# A nanobody interface with a cupin domain

The target is an (S)-ureidoglycine aminohydrolase cupin domain-containing protein from Alphaproteobacteria.

Target sequence, possibly a single domain: MTNLLAIDANPSMEPELGSPRPERVIEGDPKNKSWDIEATADNKVTSGVWEVEPGAWNVVKDSWEFMTIISGHSELIEDGGETIVLKPGISCVMRPGFRGVWRVHETTRKFWVIYDADALPANAAG

Starting nanobody, numbered sequentially along the chain: QVQLVESGGGLVQAGGSLRLSCAASGITVSKYLMAWYRQDPGKQRALVARIGKNGVTYYDDSVKGRFTISRDNAKNTVHLQMNSLKPEDTAVYYCNARHYIMGDNYWGQGTQVTVSS

Modelled complex:
């Protein structure tokens, strides 16, 4: 066991294949690949590599995510707000409560880190 | 349509055991961060146990060594084996599924666990 882990933009392991839930898809068929590489012992922090094909879907975030774009061209469009153009070298944060659209123009790949600090869903306090 | 249906709760004497089950439909449990939460009257839900996609488990300190979360991918179910139960374990237990990246977050309706002294 080691305390240092490198995450390669082109992981050698097999990815998990997926897609947005059908009801969230706006355009195209944005299939994705996920490489889940790191998880802390409490699974509150996870990270890896993710890639998505052209298309668009409605994004819902209930966790905190930092991501850095490795390749491709996309837009992240917040409901009622700003648009961030996602190209290689761009990093951004999606905070819990983010709602918007991810529109993929060219297959987009990212490094990601997600922090899920025991967040409760909207009415969970009841 | 996504559903998480908990079962296996009930009344048990202190020191006893229960096995909770969460049957999922509309999602594949191996693709989600699966968890059990508990809720006491008038309080927010609290994490009890969690199992990640990679099989790594986490437990609240109050249940370590007594509870075990597991996943059965073939049956698309998640379990919570609850041993050495105490009256303090009395609560409604909820199954939770969260997709790390895509953000989907689902809850079951809960199952009551009551531990009598």
């Amino acid at each position: 066991m080691t305390n240092l882990l490198a995450i390669d933009a082109n992981p050698s392991m097999e990815p998990e294949l997926g897609s947005p839930r059908p009801e969230r898809v706006i355009e195209g068929d944005p299939k994705n690949k996920s490489w889940d590489i790191e998880a802390t012992a409490d699974n509150k922090v996870t990270s890896g590599v993710w890639e998505v094909e052209p298309g668009a879907w409605n994004v819902v975030k209930d966790s905190w995510e930092f991501m850095t774009i490795i390749s491709g061209h996309s837009e992240l469009i917040e409901d009622g707000g700003e648009t961030i153009v996602l190209k290689p070298g761009i990093s951004c944060v999606m905070r819990p409560g983010f709602r918007g659209v991810w529109r993929v123009h060219e297959t987009t790949r990212k490094f990601w880190v997600i922090y899920d600090a025991d967040a409760l869903p909207a009415n969970a306090a009841g | 349509q996504v559903q998480l249906v908990e079962s296996g709760g009930g009344l048990v004497q202190a020191g006893g055991s229960l096995r909770l089950s969460c049957a999922a439909s509309g999602i594949t449990v191996s693709k989600y961060l699966m968890a059990w939460y508990r809720q006491d009257p008038g309080k927010q839900r609290a994490l009890v146990a969690r199992i990640g996609k990679n099989g790594v488990t986490y437990y609240d300190d109050s249940v370590k060594g007594r509870f075990t979360i597991s996943r059965d991918n073939a049956k698309n179910t998640v379990h919570l084996q609850m041993n050495s139960l105490k009256p303090e374990d009395t609560a409604v237990y909820y199954c939770n599924a969260r997709h790390y990246i895509m953000g989907d977050n689902y809850w079951g309706q809960g199952t009551q666990v009551t531990v009598s002294s």

All structures and outcomes here are computer predictions, with nothing measured in a laboratory.

## CDR2 and CDR3

The first candidate mutates the nanobody's tyrosine 58 to asparagine in CDR2 and tyrosine 100 to proline in CDR3. These tyrosines rest against the target's Asp42 and Thr46, respectively. Predicted binding is stronger, and this design becomes the parent, the basis for further mutations. Asn58 hydrogen-bonds to the target's Asp42 backbone, and binder Arg50 gains a salt bridge to target Asp116. Pro100 makes little contact but may stiffen its loop.

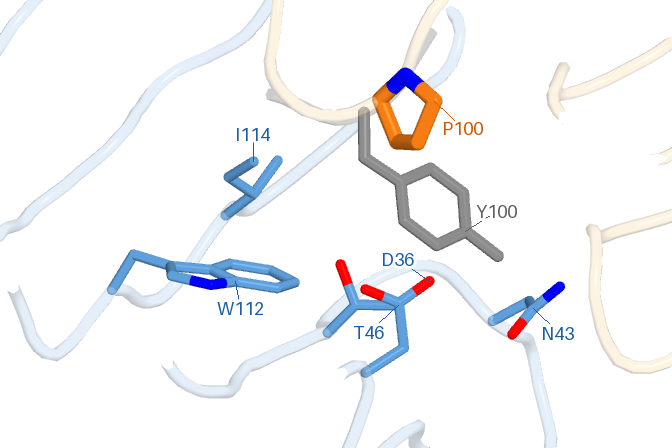
Tyrosine 100 to proline near target Thr46 and Ile114, with the old side chain gray, the new one orange and target residues blue. Throughout, dashed lines are the polar contacts of just the one model drawn; only those that persist from model to model count as bonds in the text.

Candidate 2 changes arginine 50 to serine, isoleucine 101 to asparagine and methionine 102 to valine. Arg50 pairs with target Asp116, while the two CDR3 residues cover the target's Trp50, Trp112, Pro20 and Trp57. The modelled interface deteriorates sharply. No reliable binding position emerges, plausibly because a salt bridge and hydrophobic cover disappear together.

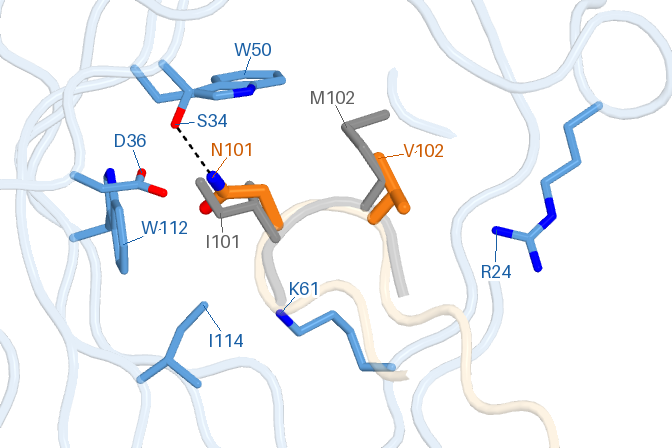
Isoleucine 101 to asparagine and methionine 102 to valine, beside target Trp50 and Trp112.

Next come valine 56 to glutamate in CDR2 and isoleucine 101 to valine. Val56 touches target Asn43, and Ile101 lies against the target's tryptophans. The pair is predicted to impair binding. Glu56 hydrogen-bonds to the target's Ala41 backbone, but brings negative charge near its Asp42. Val101 still reaches the tryptophans, perhaps filling the space less well.

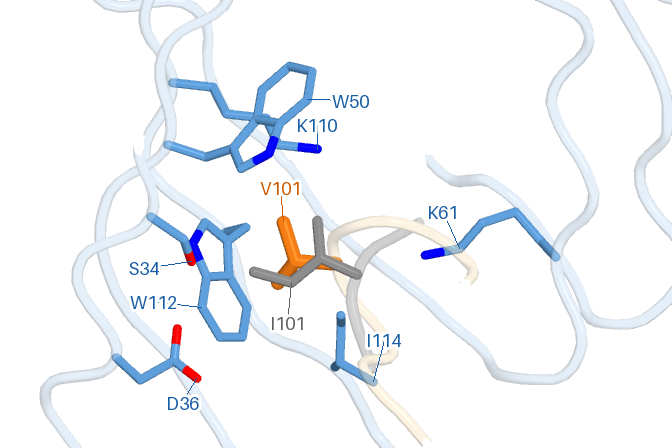
Isoleucine 101 to valine, with target Trp50, Trp112 and Ile114.

Candidate 4 combines isoleucine 27 to phenylalanine in CDR1 with asparagine 54 to leucine and asparagine 58 to lysine in CDR2. Ile27 grazes target Arg21, Asn54 brushes target Ala39 and Asn43, and Asn58 bonds to the target's Asp42 backbone. Predicted binding is much weaker. Neither new hydrophobic residue finds substantial contact, Lys58 lacks the hydrogen bond, and Arg50 loses its salt bridge, any of which could contribute.

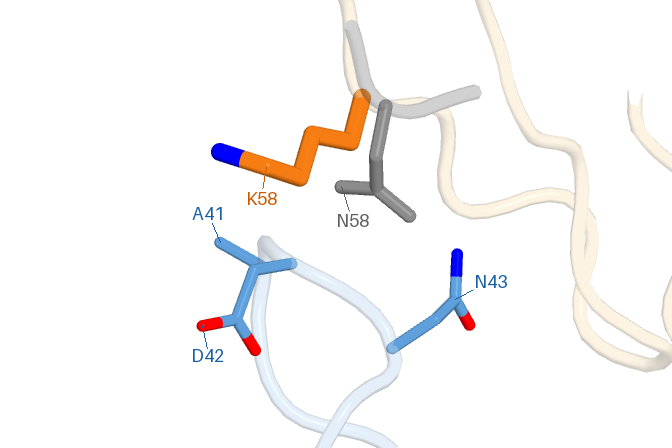
Asparagine 58 to lysine, near target Ala41, Asp42 and Asn43.

In CDR2, Lys53 forms salt bridges with target Glu16 and Asp36, while Met102 nestles against target Pro20, Trp50 and Trp57. Candidate 5 changes lysine 53 to histidine and methionine 102 to tyrosine. The modelled interface deteriorates badly, leaving the complex uncertain. Histidine is short and mostly uncharged, and a rigid tyrosine may not fit where methionine bends.

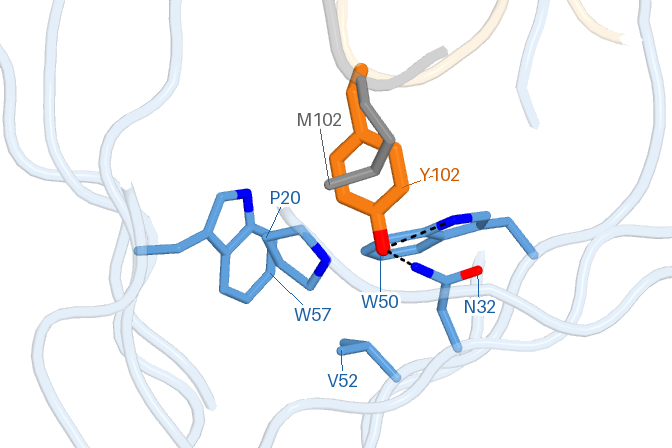
Methionine 102 to tyrosine, among target Pro20, Trp50 and Trp57.

Candidate 6 changes proline 100 to leucine and isoleucine 101 to phenylalanine, replacing a residue that skims target Ile114 and one that meets target Trp50 and Trp112. Predicted binding is weaker. Both new side chains contact the target's Ile114, but the binder's framework residues Arg45 and Trp107 lose target Leu120. The added bulk may shift how the nanobody sits.

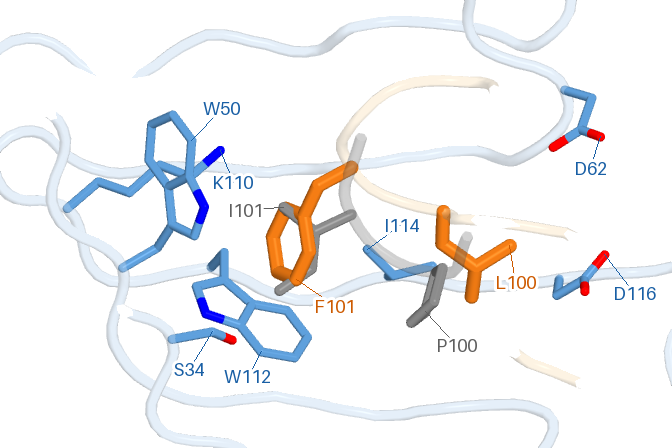
Proline 100 to leucine and isoleucine 101 to phenylalanine, near target Trp50, Trp112 and Ile114.

## Charged contacts and their neighbours

Candidate 7 mutates lysine 53 to glutamine and, in CDR3, arginine 98 to lysine. Lys53 pairs with target Glu16 and Asp36, and Arg98 with target Asp116. This is predicted to impair binding severely, and no dependable arrangement is found. Position 98 keeps its charge, so neutralizing position 53 is the likelier cause, though it is not tested alone.

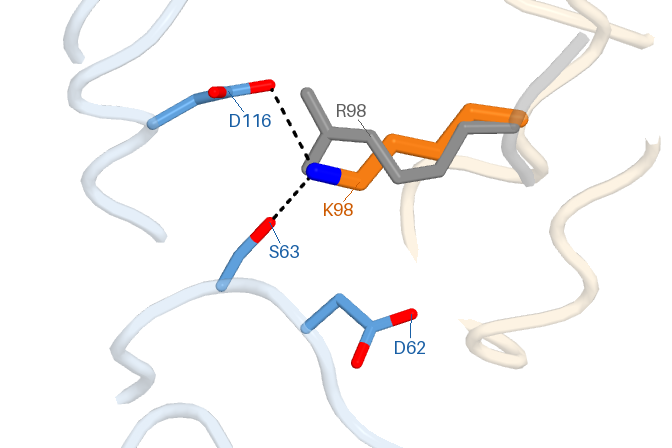
Arginine 98 to lysine, near target Asp62, Ser63 and Asp116.

In CDR1, Lys31 lies against target Glu16, while CDR2's Val56 touches target Asn43. With lysine 31 to arginine and valine 56 to threonine, predicted binding is essentially unchanged, and the parent stays. Arg31 adds a salt bridge to the target's Glu16 and a hydrogen bond to its Leu17 backbone, and Thr56 meets its Ala41. Extra contacts evidently need not bring a net gain.

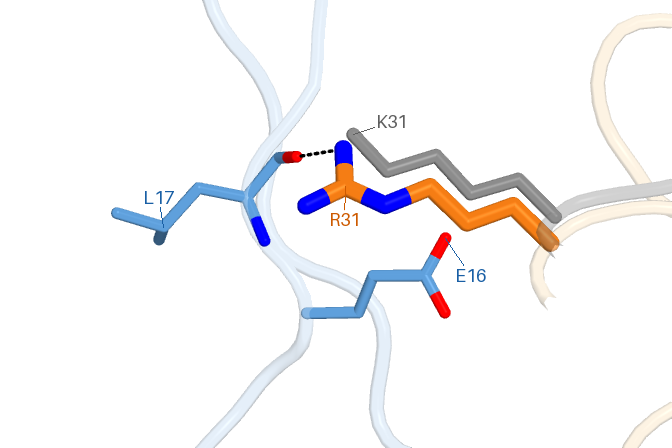
Lysine 31 to arginine, beside target Glu16 and Leu17.

Candidate 9 exchanges isomers: leucine 33 to isoleucine in CDR1, at the fringe of target Asp116, and isoleucine 101 to leucine, against target Trp50 and Trp112. The modelled interface improves, making this the new parent. Ile33 remains peripheral, whereas Leu101 also reaches target Ile114. Binder Arg98 gains a salt bridge to target Asp62, and binder Asn54 bonds to target Asn43. Leucine, branching farther from the backbone, may seat CDR3 better.

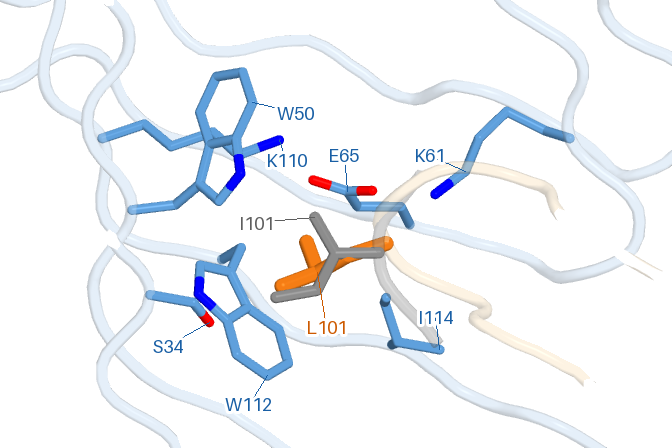
Isoleucine 101 to leucine, with target Trp50, Trp112 and Ile114.

Candidate 10 changes arginine 98 to tyrosine and proline 100 to leucine. Arg98 bridges target Asp62 and Asp116, and Pro100 rests on target Ile114. Predicted binding holds about level, so the parent is retained. Tyr98 hydrogen-bonds to target Ser63, and Leu100 spreads over target Thr46, Ile114 and Asp116, possibly offsetting the lost salt bridges.

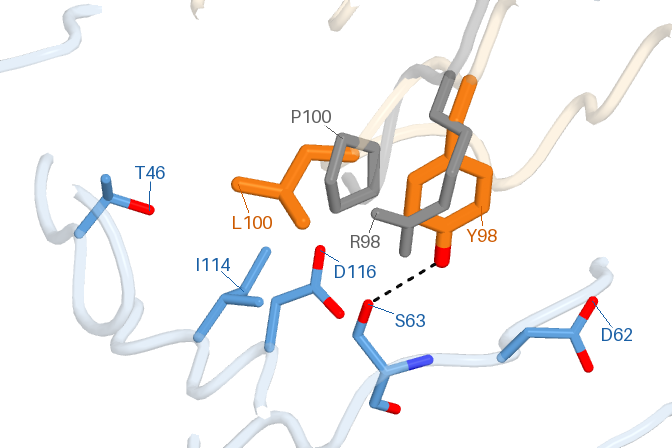
Arginine 98 to tyrosine and proline 100 to leucine, near target Ser63, Ile114 and Asp116.

Leucine 101 to tyrosine and aspartate 104 to asparagine make up candidate 11. Leu101 occupies the target's tryptophan patch, and Asp104, also in CDR3, touches target Arg21 and pairs with target Arg24. Predicted binding is far weaker, with no trustworthy placement. Crowding at position 101 or the missing charge at 104 could be responsible.

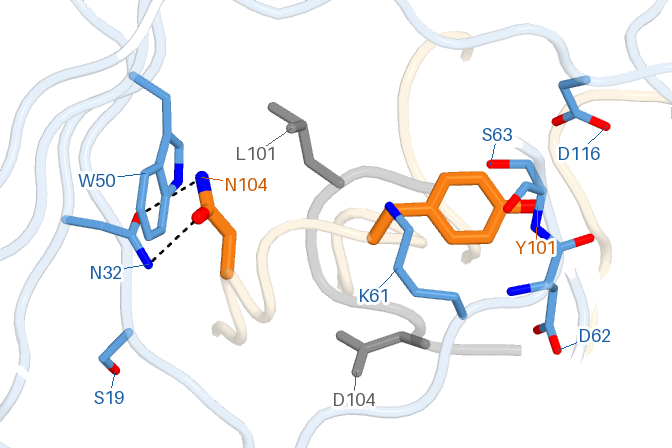
Leucine 101 to tyrosine and aspartate 104 to asparagine, with target Trp50, Lys61 and Asp62.

## Loop backbones and interface edges

Candidate 12 carries isoleucine 33 to glutamine, valine 56 to threonine and, in CDR3, histidine 99 to glycine. Ile33 and His99 only brush the target's Asp116 and Glu16, respectively, and Val56 meets its Asn43. The modelled interface deteriorates greatly and cannot be reliably resolved. These modest contacts do not explain the loss. Thr56 was tolerated earlier, and glycine might loosen CDR3.

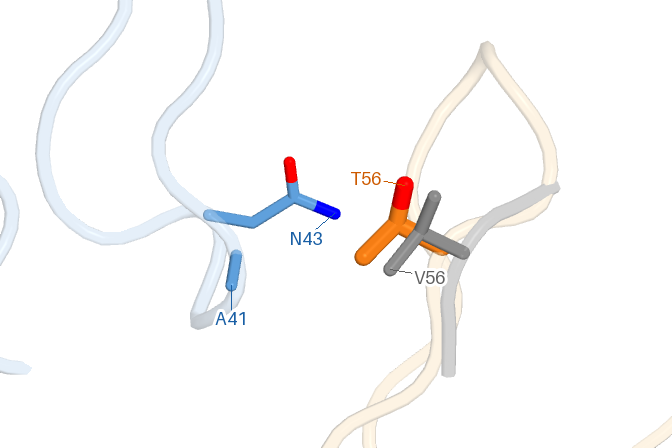
Valine 56 to threonine, overlaid on the parent's pose near target Ala41 and Asn43.

Candidate 13 changes glycine 26 to serine and tyrosine 32 to histidine, CDR1 positions without stable target contacts, plus aspartate 104 to arginine, at the partner of target Arg24. The combination is predicted to impair binding heavily, and no convincing complex forms. A positive charge facing the target's Arg21 and Arg24 would probably be repelled.

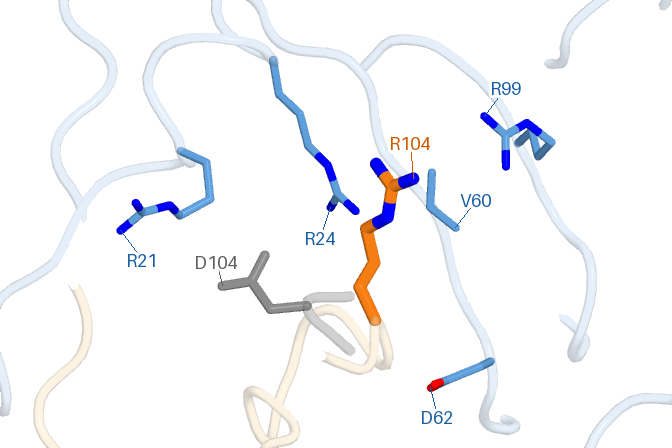
Aspartate 104 to arginine, overlaid on the parent's pose near target Arg21 and Arg24.

Arginine 50 to tyrosine and leucine 101 to isoleucine follow, altering a salt bridge to target Asp116 and the contact with the target's tryptophans. Predicted binding is much weaker. Tyr50 turns to target Asp42 and Asn43, Ile101 keeps the hydrophobic contacts, and binder Arg98 loses target Asp62. Since earlier parents carried Ile101, the lost charge may matter more.

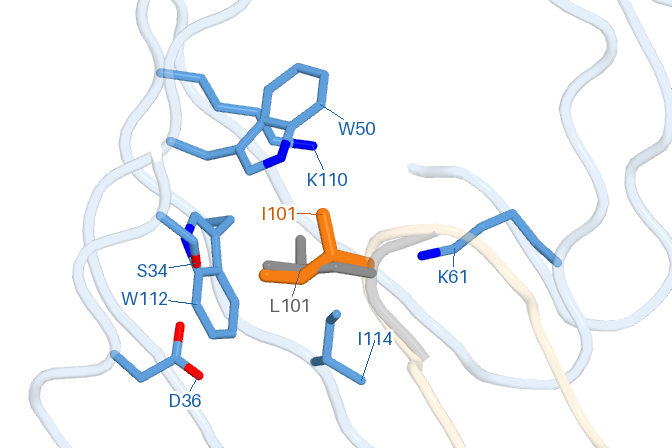
Leucine 101 to isoleucine, against target Trp50, Trp112 and Ile114.

Candidate 15 combines isoleucine 33 to asparagine with glycine 103 to lysine and tyrosine 106 to arginine in CDR3. Ile33 skims target Asp116, the Gly103 backbone bonds to target Arg24, and Tyr106 bonds to target Arg21. The modelled interface deteriorates drastically, leaving its geometry in doubt. Placing more positive charge beside these arginines is a likely problem.

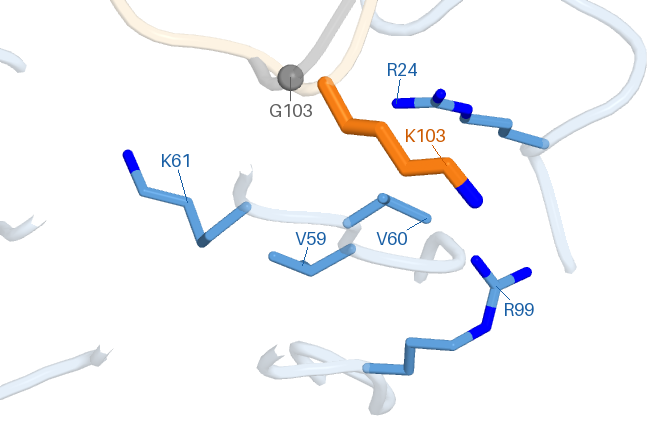
Glycine 103 to lysine, overlaid on the parent's pose near target Arg24 and Lys61.

Candidate 16 mutates lysine 31 to arginine, isoleucine 33 to serine and aspartate 104 to glutamate. The old residues respectively touch the target's Glu16, graze its Asp116 and pair with its Arg24. Together the mutations are predicted to improve binding, and all pass into the new parent. Arg31 bonds to the target's Glu16 and Leu17 backbone, Ser33 makes no lasting contact, and Glu104 touches target Arg21 without the Arg24 salt bridge. Binder Arg50 switches from target Asp116 to Asp118. Arg31 brought no net gain earlier, so the cause is unclear.

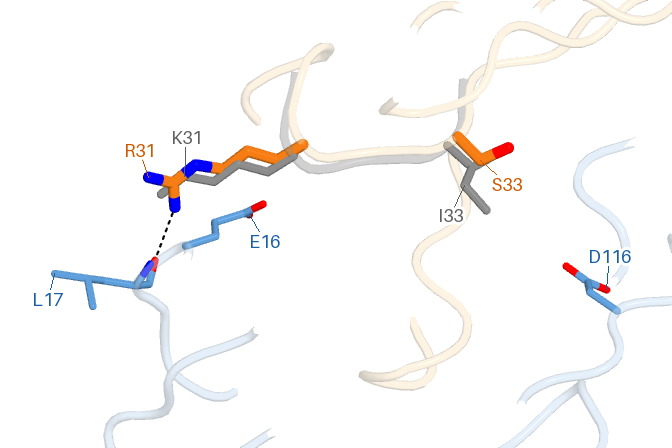
Lysine 31 to arginine and isoleucine 33 to serine, with target Glu16, Leu17 and Asp116.

Candidate 17 changes arginine 50 to tyrosine and lysine 53 to tyrosine, at CDR2's salt bridges to target Asp118, Glu16 and Asp36. Predicted binding weakens. Tyr50 lies against target Asn43 and Ala119, and Tyr53 against target Asp36, but neutral rings apparently cannot replace the charge pairing.

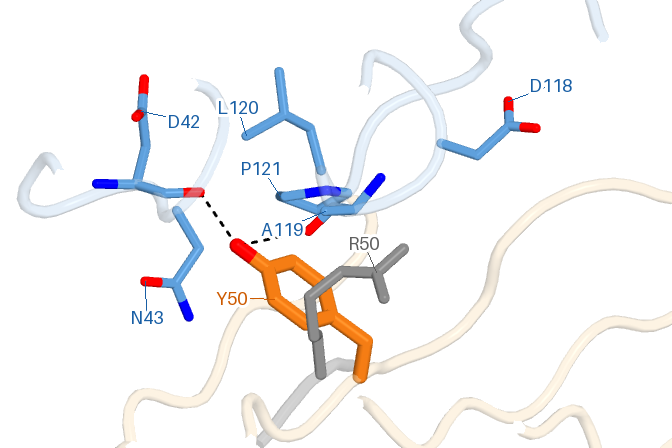
Arginine 50 to tyrosine, near target Asn43, Asp118 and Ala119.

Candidate 18 changes glycine 52 to serine in CDR2, at the edge of target Asn43, and glycine 103 to lysine, where the backbone bonds to target Arg24. Predicted binding is far weaker, and no credible docking results. Either glycine may permit a backbone shape that side chains hinder, and lysine again approaches a positive charge.

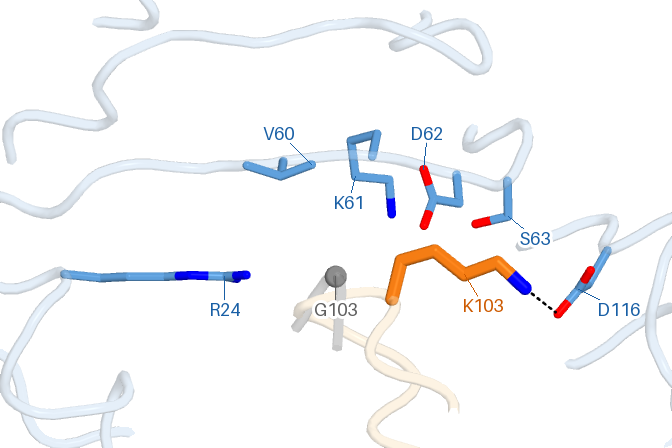
Glycine 103 to lysine, near target Arg24, Val60 and Lys61.

## The whole interface

Candidate 16 is the best overall, with a confidently modelled interface and much stronger predicted binding than the start. It carries Arg31, Ser33, Asn58, Pro100, Leu101 and Glu104.

Final sequence: QVQLVESGGGLVQAGGSLRLSCAASGITVSRYSMAWYRQDPGKQRALVARIGKNGVTNYDDSVKGRFTISRDNAKNTVHLQMNSLKPEDTAVYYCNARHPLMGENYWGQGTQVTVSS

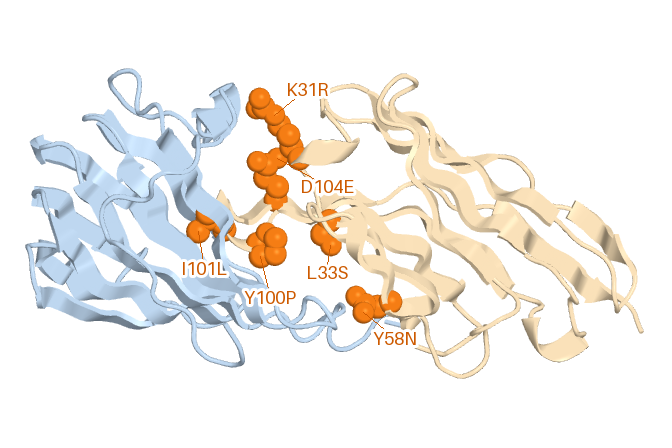
The final complex, with the target pale blue, the binder pale orange and side chains differing from the start as orange spheres.

Because mutations always come in groups, individual preferences remain inferences. The predictions favor an aliphatic center: binder Leu101 against target Trp50, Trp112 and Ile114, with Met102 beside target Pro20 and Trp50, and Pro100 alongside. Candidates with aromatic, polar or smaller replacements at 101 or 102 all fare worse.

Around this center, they favor positive binder residues facing the target's acids: Lys53 at Glu16 and Asp36, Arg50 at Asp118, and Arg31 at Glu16. Binder Arg98 pairs with target Asp62 and Asp116 but appears more replaceable. Binder Asn54 and Asn58 supply hydrogen bonds to the target's 41–43 loop, while framework Tyr37, Arg45 and Trp107 contact target Leu120.

Near the target's Arg21 and Arg24, the predictions favor glycine at binder position 103 and an acid at 104. They argue against adding positive charge there, or removing it from binder positions 50 and 53.